Designing a nanobody against a STAS/SEC14 domain-containing protein

A glutamine near the end of a helix stands out on this STAS/SEC14 domain-containing protein from Gammaproteobacteria: all three binding loops (CDRs) of our starting nanobody converge on it. We have no binding measurements, so every structure and effect described here comes from a model that predicts structures.

Target sequence: MPRLGFAEYHLIEENIVHFITGEGAKLDIEQANTCLDVYRQLDRPLGILVDRSNAYSSSLEFIMMIAELKQIKALAVYVPNQRSAKVADSQKLFFPIPFQYFYEKDEAINWIKQHLD

Starting nanobody: QVQLQESGGGLEQPGGSLRLSCATSGVVSNLLMLGWYRQAPGKQRELVATFILDPVILYADFVEGRFTISRDNAKNTVYLQMNGLRPEDTAVYYCHAKIYDRLRDKKIHYWGQGTQVTVSS

Backbone model:
Amino acid sequence: MPRLGFAEYHLIEENIVHFITGEGAKLDIEQANTCLDVYRQLDRPLGILVDRSNAYSSSLEFIMMIAELKQIKALAVYVPNQRSAKVADSQKLFFPIPFQYFYEKDEAINWIKQHLD
Amino acid sequence: QVQLQESGGGLEQPGGSLRLSCATSGVVSNLLMLGWYRQAPGKQRELVATFILDPVILYADFVEGRFTISRDNAKNTVYLQMNGLRPEDTAVYYCHAKIYDRLRDKKIHYWGQGTQVTVSS
Repeated sequence: MPRLGFAEYHLIEENIVHFITGEGAKLDIEQANTCLDVYRQLDRPLGILVDRSNAYSSSLEFIMMIAELKQIKALAVYVPNQRSAKVADSQKLFFPIPFQYFYEKDEAINWIKQHLD
Repeated sequence: QVQLQESGGGLEQPGGSLRLSCATSGVVSNLLMLGWYRQAPGKQRELVATFILDPVILYADFVEGRFTISRDNAKNTVYLQMNGLRPEDTAVYYCHAKIYDRLRDKKIHYWGQGTQVTVSS
């Protein structure tokens, strides 16, 4: 599957974006702008499922830019282990919207649906 | 005006393959999305795969790696390679383009007439 950049985007039920960080991805301002531009094209409220199965790094700038996007109504983070969970938990403080980590993707998706109109 | 013409639909067995083509014509500037939606009887039209803000690709999660979108800019054609077909893939598949029309200062959606894909055994 051809891709350029740092992540894959998959759409669940038309209103949940499954964002899968690529192995070794470095998420900074440029990557945040890409995410924001993609989400804006969908022209509707979205839930985001952030899939952190792969190793990656992110800047504070990336986190803050994502957290400011009003189009996102809920953000769930799928984490493969407790180390990743602790990182997600530390990032929760930057999000003014419903934000929660999960060890199971299906639970995350169901939780997001509860926050979408 | 943009015109979209699909071809390549048909009847296949589960596990089979089809390649859909969409020829595009007209002025295609400021292209925001170019790809495929589908609609099964009694269901709403849903995204399958699209180029969105070149070079990003967005796939529906149900594709599960079975379909691949590609394009040939020299032929003004976008393709959907469909492998591992399942009965639930049965639907009319529509080519879709979204452009920004600078003259009208608005975003416009264009749709093809659709091509039927039927998967049975």

Residues are numbered sequentially along each chain, without an antibody numbering scheme. The glutamine is target Q41. The binder meets it with L32 in CDR1, I52 and L53 in CDR2, and K98 in CDR3, while binder K98 and K107 form salt bridges with target D43. Beside the helix runs a target strand containing Y9, H10 and L11. Binder L58 packs against it, and binder Y59 and D61 pair with it through backbone hydrogen bonds.

Each round makes one or two mutations in the incumbent, the best binder so far, and compares the result with it. The starting nanobody is the first incumbent.

Round 1 tries V56→L in CDR2, which scores level with the incumbent. Valine packs against target Y9 and V38, whereas the longer leucine touches target L4, and binder L58 loses contact with target L11. One set of hydrophobic contacts seems to be traded for another, and valine stays.

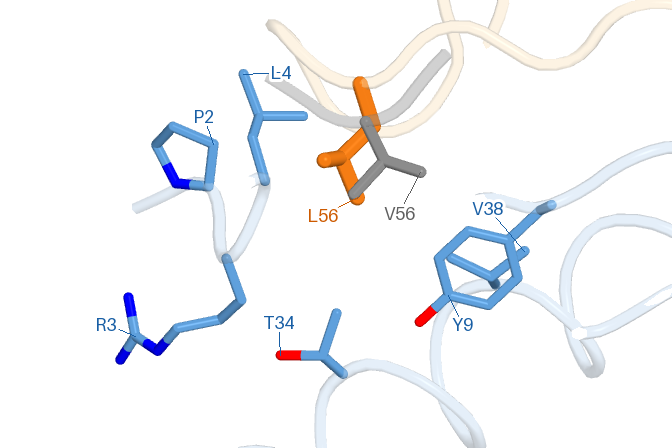
V56→L near target L4, Y9 and V38, with the old side chain in gray, the new one in orange and target residues in blue. In every panel, a dashed line is a polar contact in that particular model; the description keeps to bonds found in a majority of the models.

In round 2, K98→Y is predicted to destabilize the complex severely. The lysine forms a salt bridge with target D43 and a hydrogen bond to the backbone of target Q41. With tyrosine, the model cannot place the binder reliably. A rigid, neutral ring probably cannot stand in for a flexible chain with a positive tip.

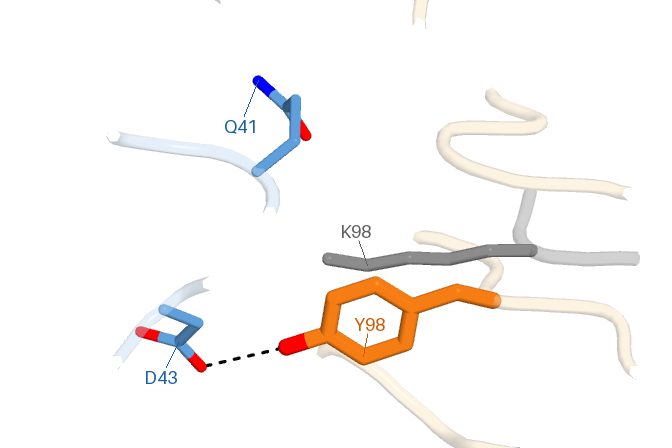
K98→Y beside target Q41 and D43.

L53→F, in round 3, is expected neither to help nor to hurt. Phenylalanine rests on target D37 and Q41, just as leucine does. There appears to be room for a ring, but extra hydrophobic surface offers little to these polar partners. The incumbent is unchanged.

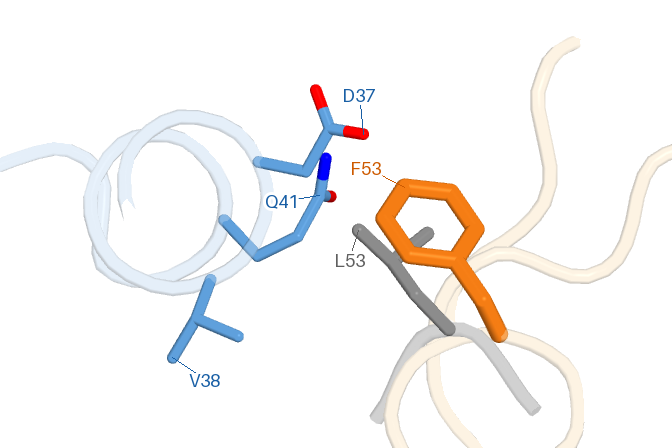
L53→F with target D37, V38 and Q41.

Round 4 makes I52→F and comes out far behind in the prediction. Isoleucine sits against target V38 and Q41, and the phenylalanine variant has no trustworthy docked structure. The likely reading is that position 52 is more confined than its neighbor, so that a hydrophobic residue must also be the right size.

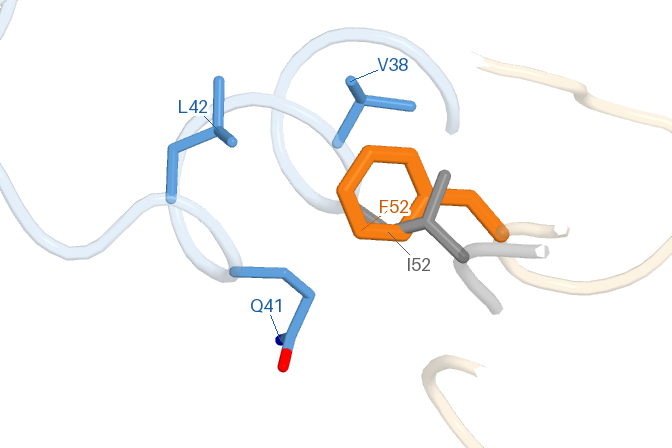
I52→F next to target V38, Q41 and L42.

Round 5 pairs P55→I with K98→V, and the pair scores below the incumbent. Position 55 only grazes the target either way. Valine at 98 makes no lasting contact, giving up the bonds to target D43 and Q41. Elsewhere, binder K107 gains hydrogen bonds to target Q41 and the R40 backbone, and binder M33 replaces L53 against Q41. Losing the lysine is a plausible cause, though the two mutations cannot be separated here.

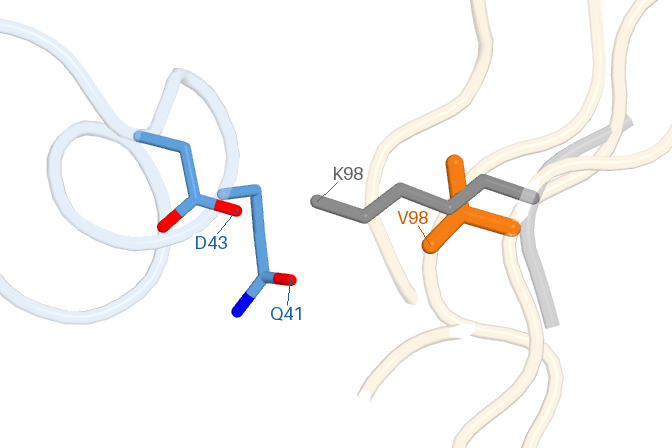
K98→V near target Q41 and D43.

The combination in round 6, L58→S and Y59→F, is computed to be strongly unfavorable. In the incumbent, L58 packs among target Y9, H10, L11 and L42, while Y59 touches target M1 and pairs with the strand. The variant finds no convincing position. Shrinking leucine to a polar serine looks more disruptive than removing tyrosine's hydroxyl, but neither is tested alone.

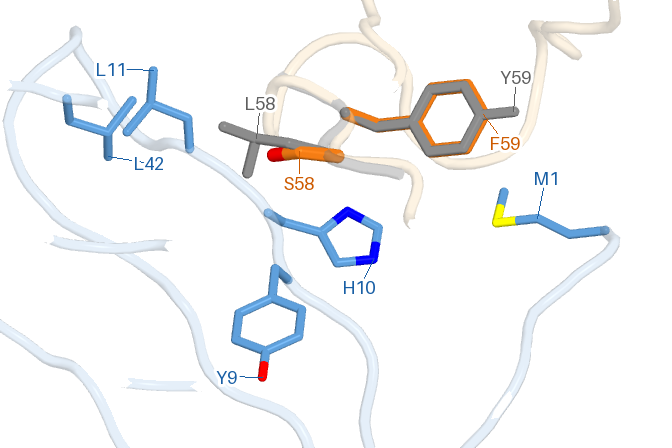
L58→S and Y59→F, laid onto the incumbent's pose, with target M1, Y9, H10, L11 and L42.

Round 7 combines P55→I with V56→Y, which is expected to hurt. Position 55 still only brushes target L4. Tyrosine at 56 keeps target V38 and gains T34, but leaves Y9. As in round 5, binder M33 takes over from L53 on target Q41. Both rounds include P55→I, so the large ring cannot simply be blamed.

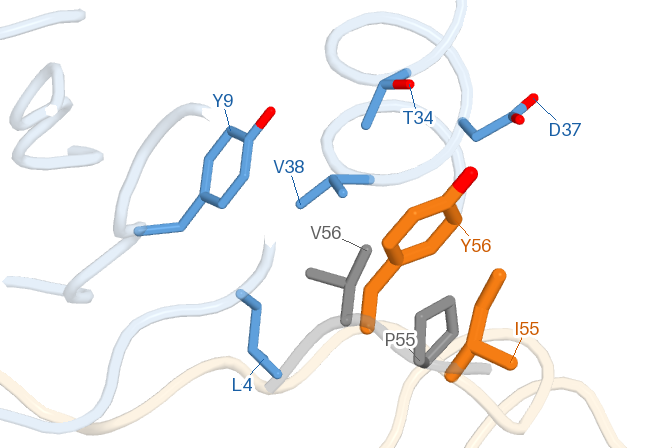
V56→Y and P55→I with target L4, Y9, T34 and V38.

With I52→D and L53→T, round 8 scores far below the incumbent. The original residues together cover target D37, V38 and Q41, and without them the docking becomes uncertain. Aspartate would bring a negative charge against hydrophobic V38 and near acidic D37. That is poor chemistry for this helix, although the shorter threonine may contribute too.

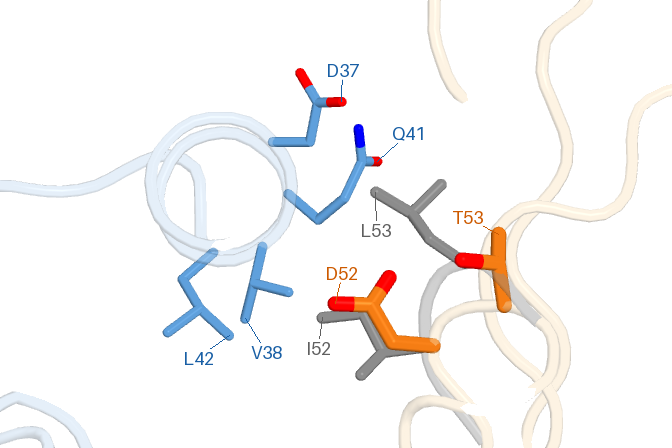
I52→D and L53→T, laid onto the incumbent's pose, with target D37, V38, Q41 and L42.

Round 9 tests L58→F alone, and it is predicted to destabilize the complex greatly. Leucine fits between the target's strand and L42 on the helix, whereas phenylalanine yields no dependable arrangement. Both are hydrophobic, which points to size or shape as the difficulty.

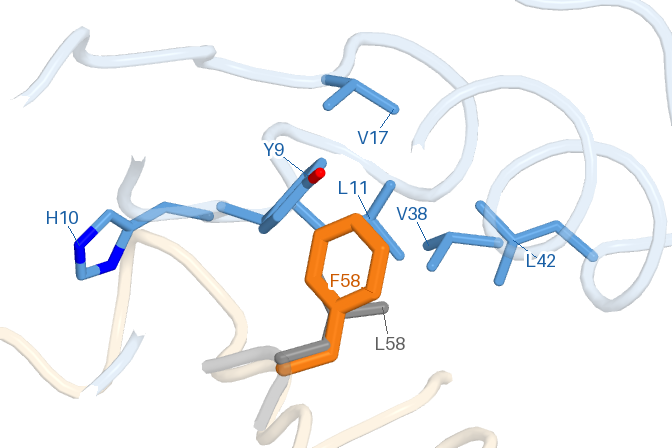
L58→F among target Y9, H10, L11, V38 and L42.

Y59→D follows in round 10 and is computed to be highly unfavorable. Tyrosine's hydrogen bonds to target Y9 and L11 use only backbone atoms, so aspartate could in principle keep them, yet the model no longer settles on a complex. Aspartate is a poor strand former and may weaken the pairing. The contacts alone do not establish this.

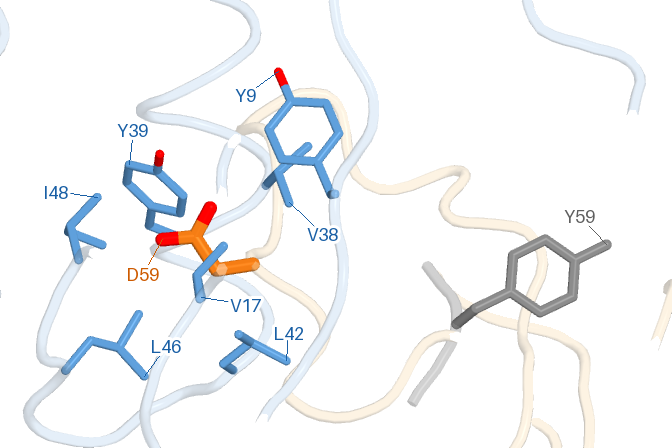
Y59→D, laid onto the incumbent's pose, with target Y9, V17, V38 and L42.

In round 11, L58→R with Y59→N comes out a long way behind in the prediction. Again no reliable complex emerges. Arginine would put a charge where leucine meets target Y9, L11 and L42, and asparagine would replace the ring beside target M1 with another weak strand former. Either could be enough.

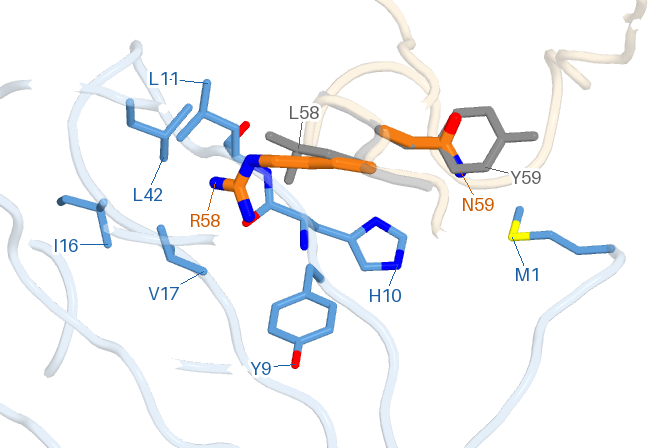
L58→R and Y59→N, laid onto the incumbent's pose, with target M1, Y9, H10, L11 and L42.

Round 12 takes L58→F together with Y59→W and scores below the incumbent. F58 keeps target Y9 and L42, exchanging H10 and L11 for V17, V38 and Y39. W59 preserves the backbone pairing and packs against target M1, P2 and H10. Since L58→F alone fares much worse, tryptophan seems to compensate in part. Notice that touching more residues does not guarantee a better design.

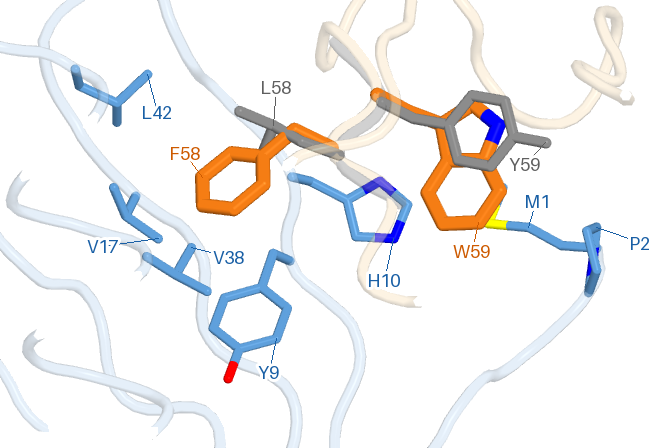
L58→F and Y59→W with target M1, P2, Y9, H10, V17, V38 and L42.

The mutation in round 13, I57→Y, comes out about even in the prediction. Isoleucine only skims target P2 and Y9. Tyrosine reaches target L4, but binder L58 loses contact with target H10. The changes may offset each other, and the starting nanobody remains the incumbent.

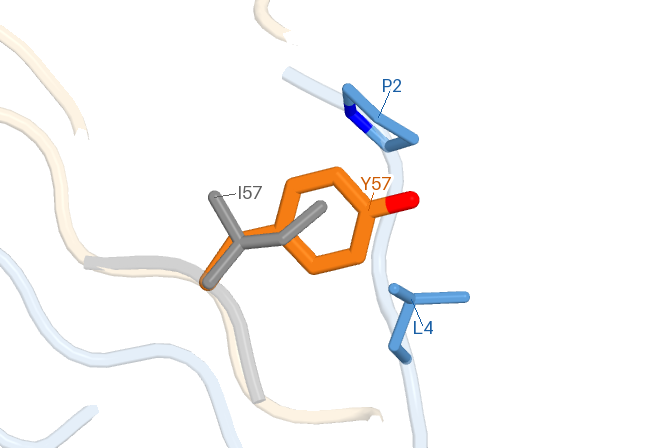
I57→Y near target P2 and L4.

Round 14 introduces D54→G and I57→L, which together are predicted to stabilize the complex. Position 54 has no persistent target contact before or after, and L57 only brushes target Y9. The visible gain is elsewhere, with binder M33 settling on target Q41, but that also happens in two unfavorable rounds. Glycine may ease the loop's turn, or removing a negative charge may suit an acidic surface. Neither mutation can take the credit alone, and both enter the new incumbent.

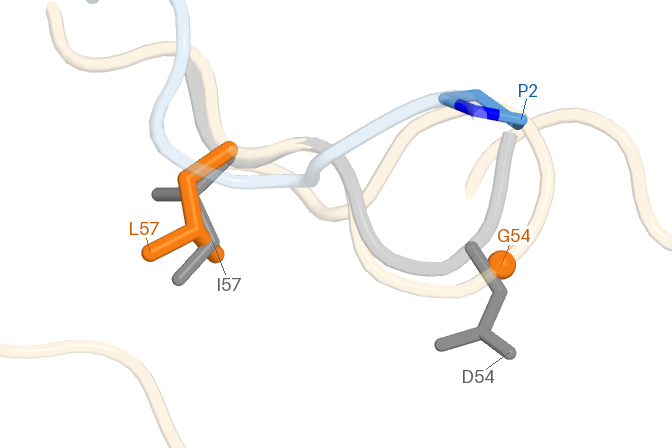
I57→L and D54→G, with target P2.

I52→V plus P55→L, in round 15, is expected to hurt. Valine retains the contacts with target V38 and Q41, but L55 gives up proline's faint touch on target L4, and binder L58 loses target L11. The smaller valine may pack less snugly, or leucine may suit the loop poorly. The incumbent stands.

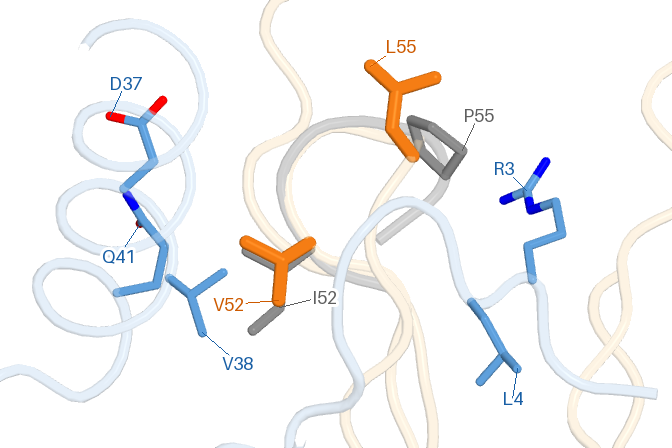
I52→V and P55→L with target L4, D37, V38 and Q41.

Round 16 makes P55→N, which scores above the incumbent. Asparagine, like proline, has only a glancing contact with target L4, so the contacts do not explain the gain. Asparagine is common in tight turns and may suit the local backbone. That would fit the setbacks with isoleucine or leucine here, although those came with other mutations. N55 is carried forward.

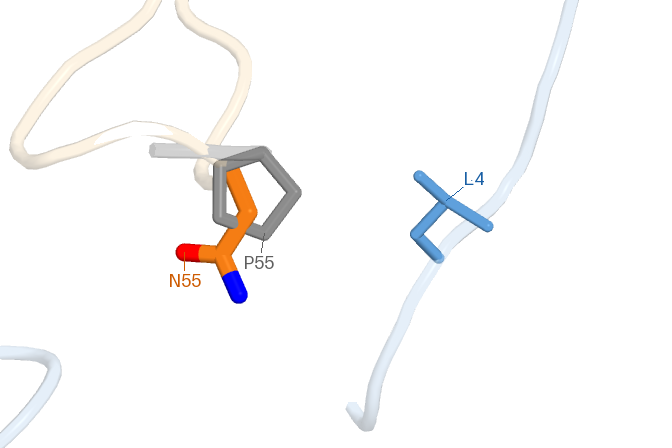
P55→N beside target L4.

In round 17, the CDR3 mutation R102→E is computed to be roughly neutral. Neither side chain holds a contact with the target, which is probably why reversing the charge matters so little. Binder L57 gains target L4 and binder L32 loses target Q41, with no net benefit. Arginine is kept.

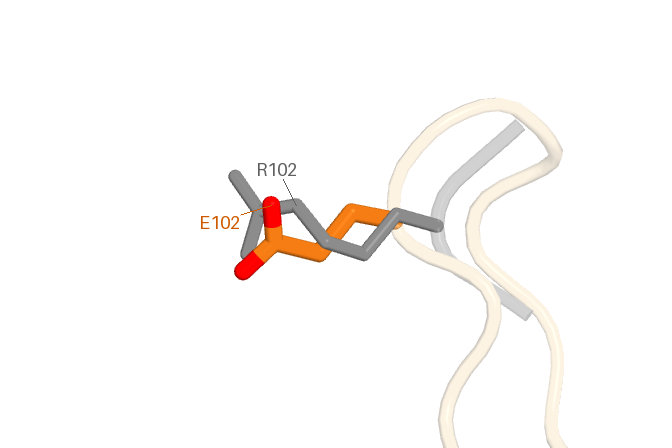
R102→E, with no target residue close enough to be drawn.

L53→K, in round 18, is expected to help. By now leucine packs only against target D37. Lysine keeps that packing, as its long hydrocarbon stem allows, and adds a salt bridge to the same aspartate. Binder V56 also gains target T34 and binder L57 gains target L4, while binder L58 loses target L11. Since phenylalanine makes no difference in round 3, the complementary charge is the likely advantage. This variant becomes the incumbent.

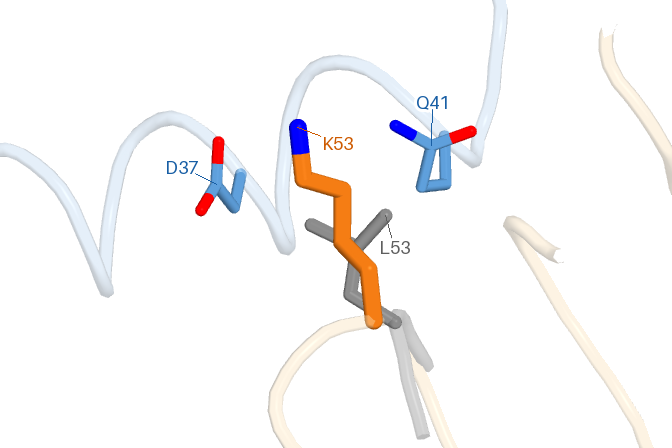
L53→K with target D37 and Q41.

Round 19 tries L58→I and comes out behind in the prediction. Isoleucine keeps target Y9 and L42 but exchanges H10 for V38. The two side chains are the same size and differ in where they branch, so this pocket appears to be selective about shape. Leucine stays.

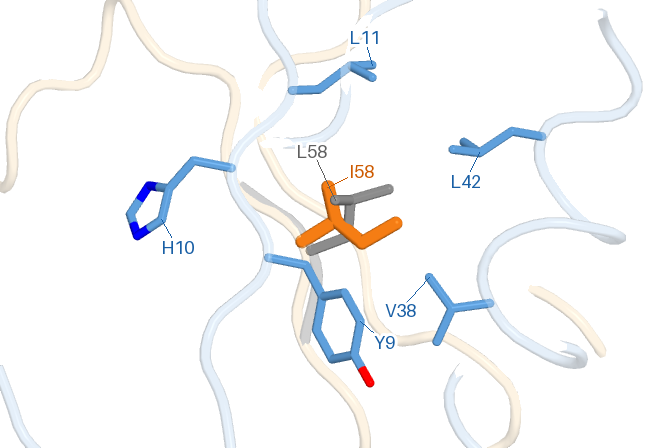
L58→I among target Y9, H10, L11, V38 and L42.

The best design overall is the one from round 18, carrying L53→K, D54→G, P55→N and I57→L, all in CDR2. It scores far above the starting nanobody, and its interface is predicted with confidence.

Final nanobody: QVQLQESGGGLEQPGGSLRLSCATSGVVSNLLMLGWYRQAPGKQRELVATFIKGNVLLYADFVEGRFTISRDNAKNTVYLQMNGLRPEDTAVYYCHAKIYDRLRDKKIHYWGQGTQVTVSS

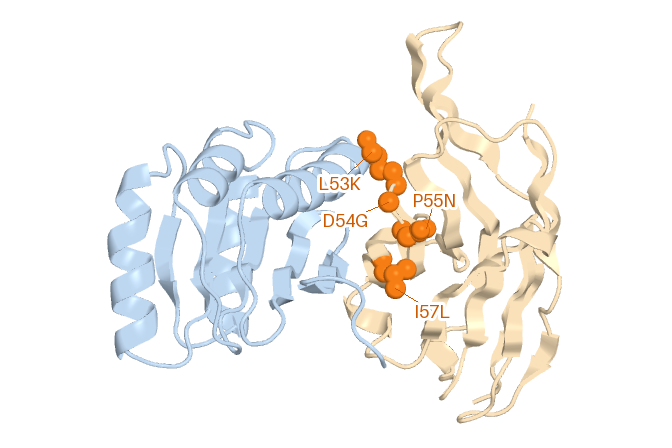
The whole final complex, with the target in pale blue, the binder in pale orange and the side chains that differ from the start as orange spheres.

What the predictions favor for this target is a closely fitted hydrophobic center with positive charges beside it. Binder position 58 prefers leucine against target Y9, H10 and L42, and position 52 does best with isoleucine on target V38. Binder Y59 and D61 pair their backbones with the target strand, and the evidence supports keeping an aromatic residue at 59. Binder L32 and M33 cover target Q41, while V56, L57 and framework L47 add hydrophobic contacts. Lysine is favored at 53, facing target D37, and at 98, where it bonds to target Q41 and shares D43 with binder K107. Between the contact residues of CDR2, asparagine is favored at 55, and glycine at 54 is supported only in combination with L57.

The predictions argue against phenylalanine at 52, any of the replacements tried for L58, aspartate at 59 and the loss of the lysine at 98. Variants with a charged residue at 52 or 58, or a larger hydrophobic residue at 55, also do poorly, though always alongside a second mutation. Extra bulk alone at 53, 56 or 57 brings no predicted gain.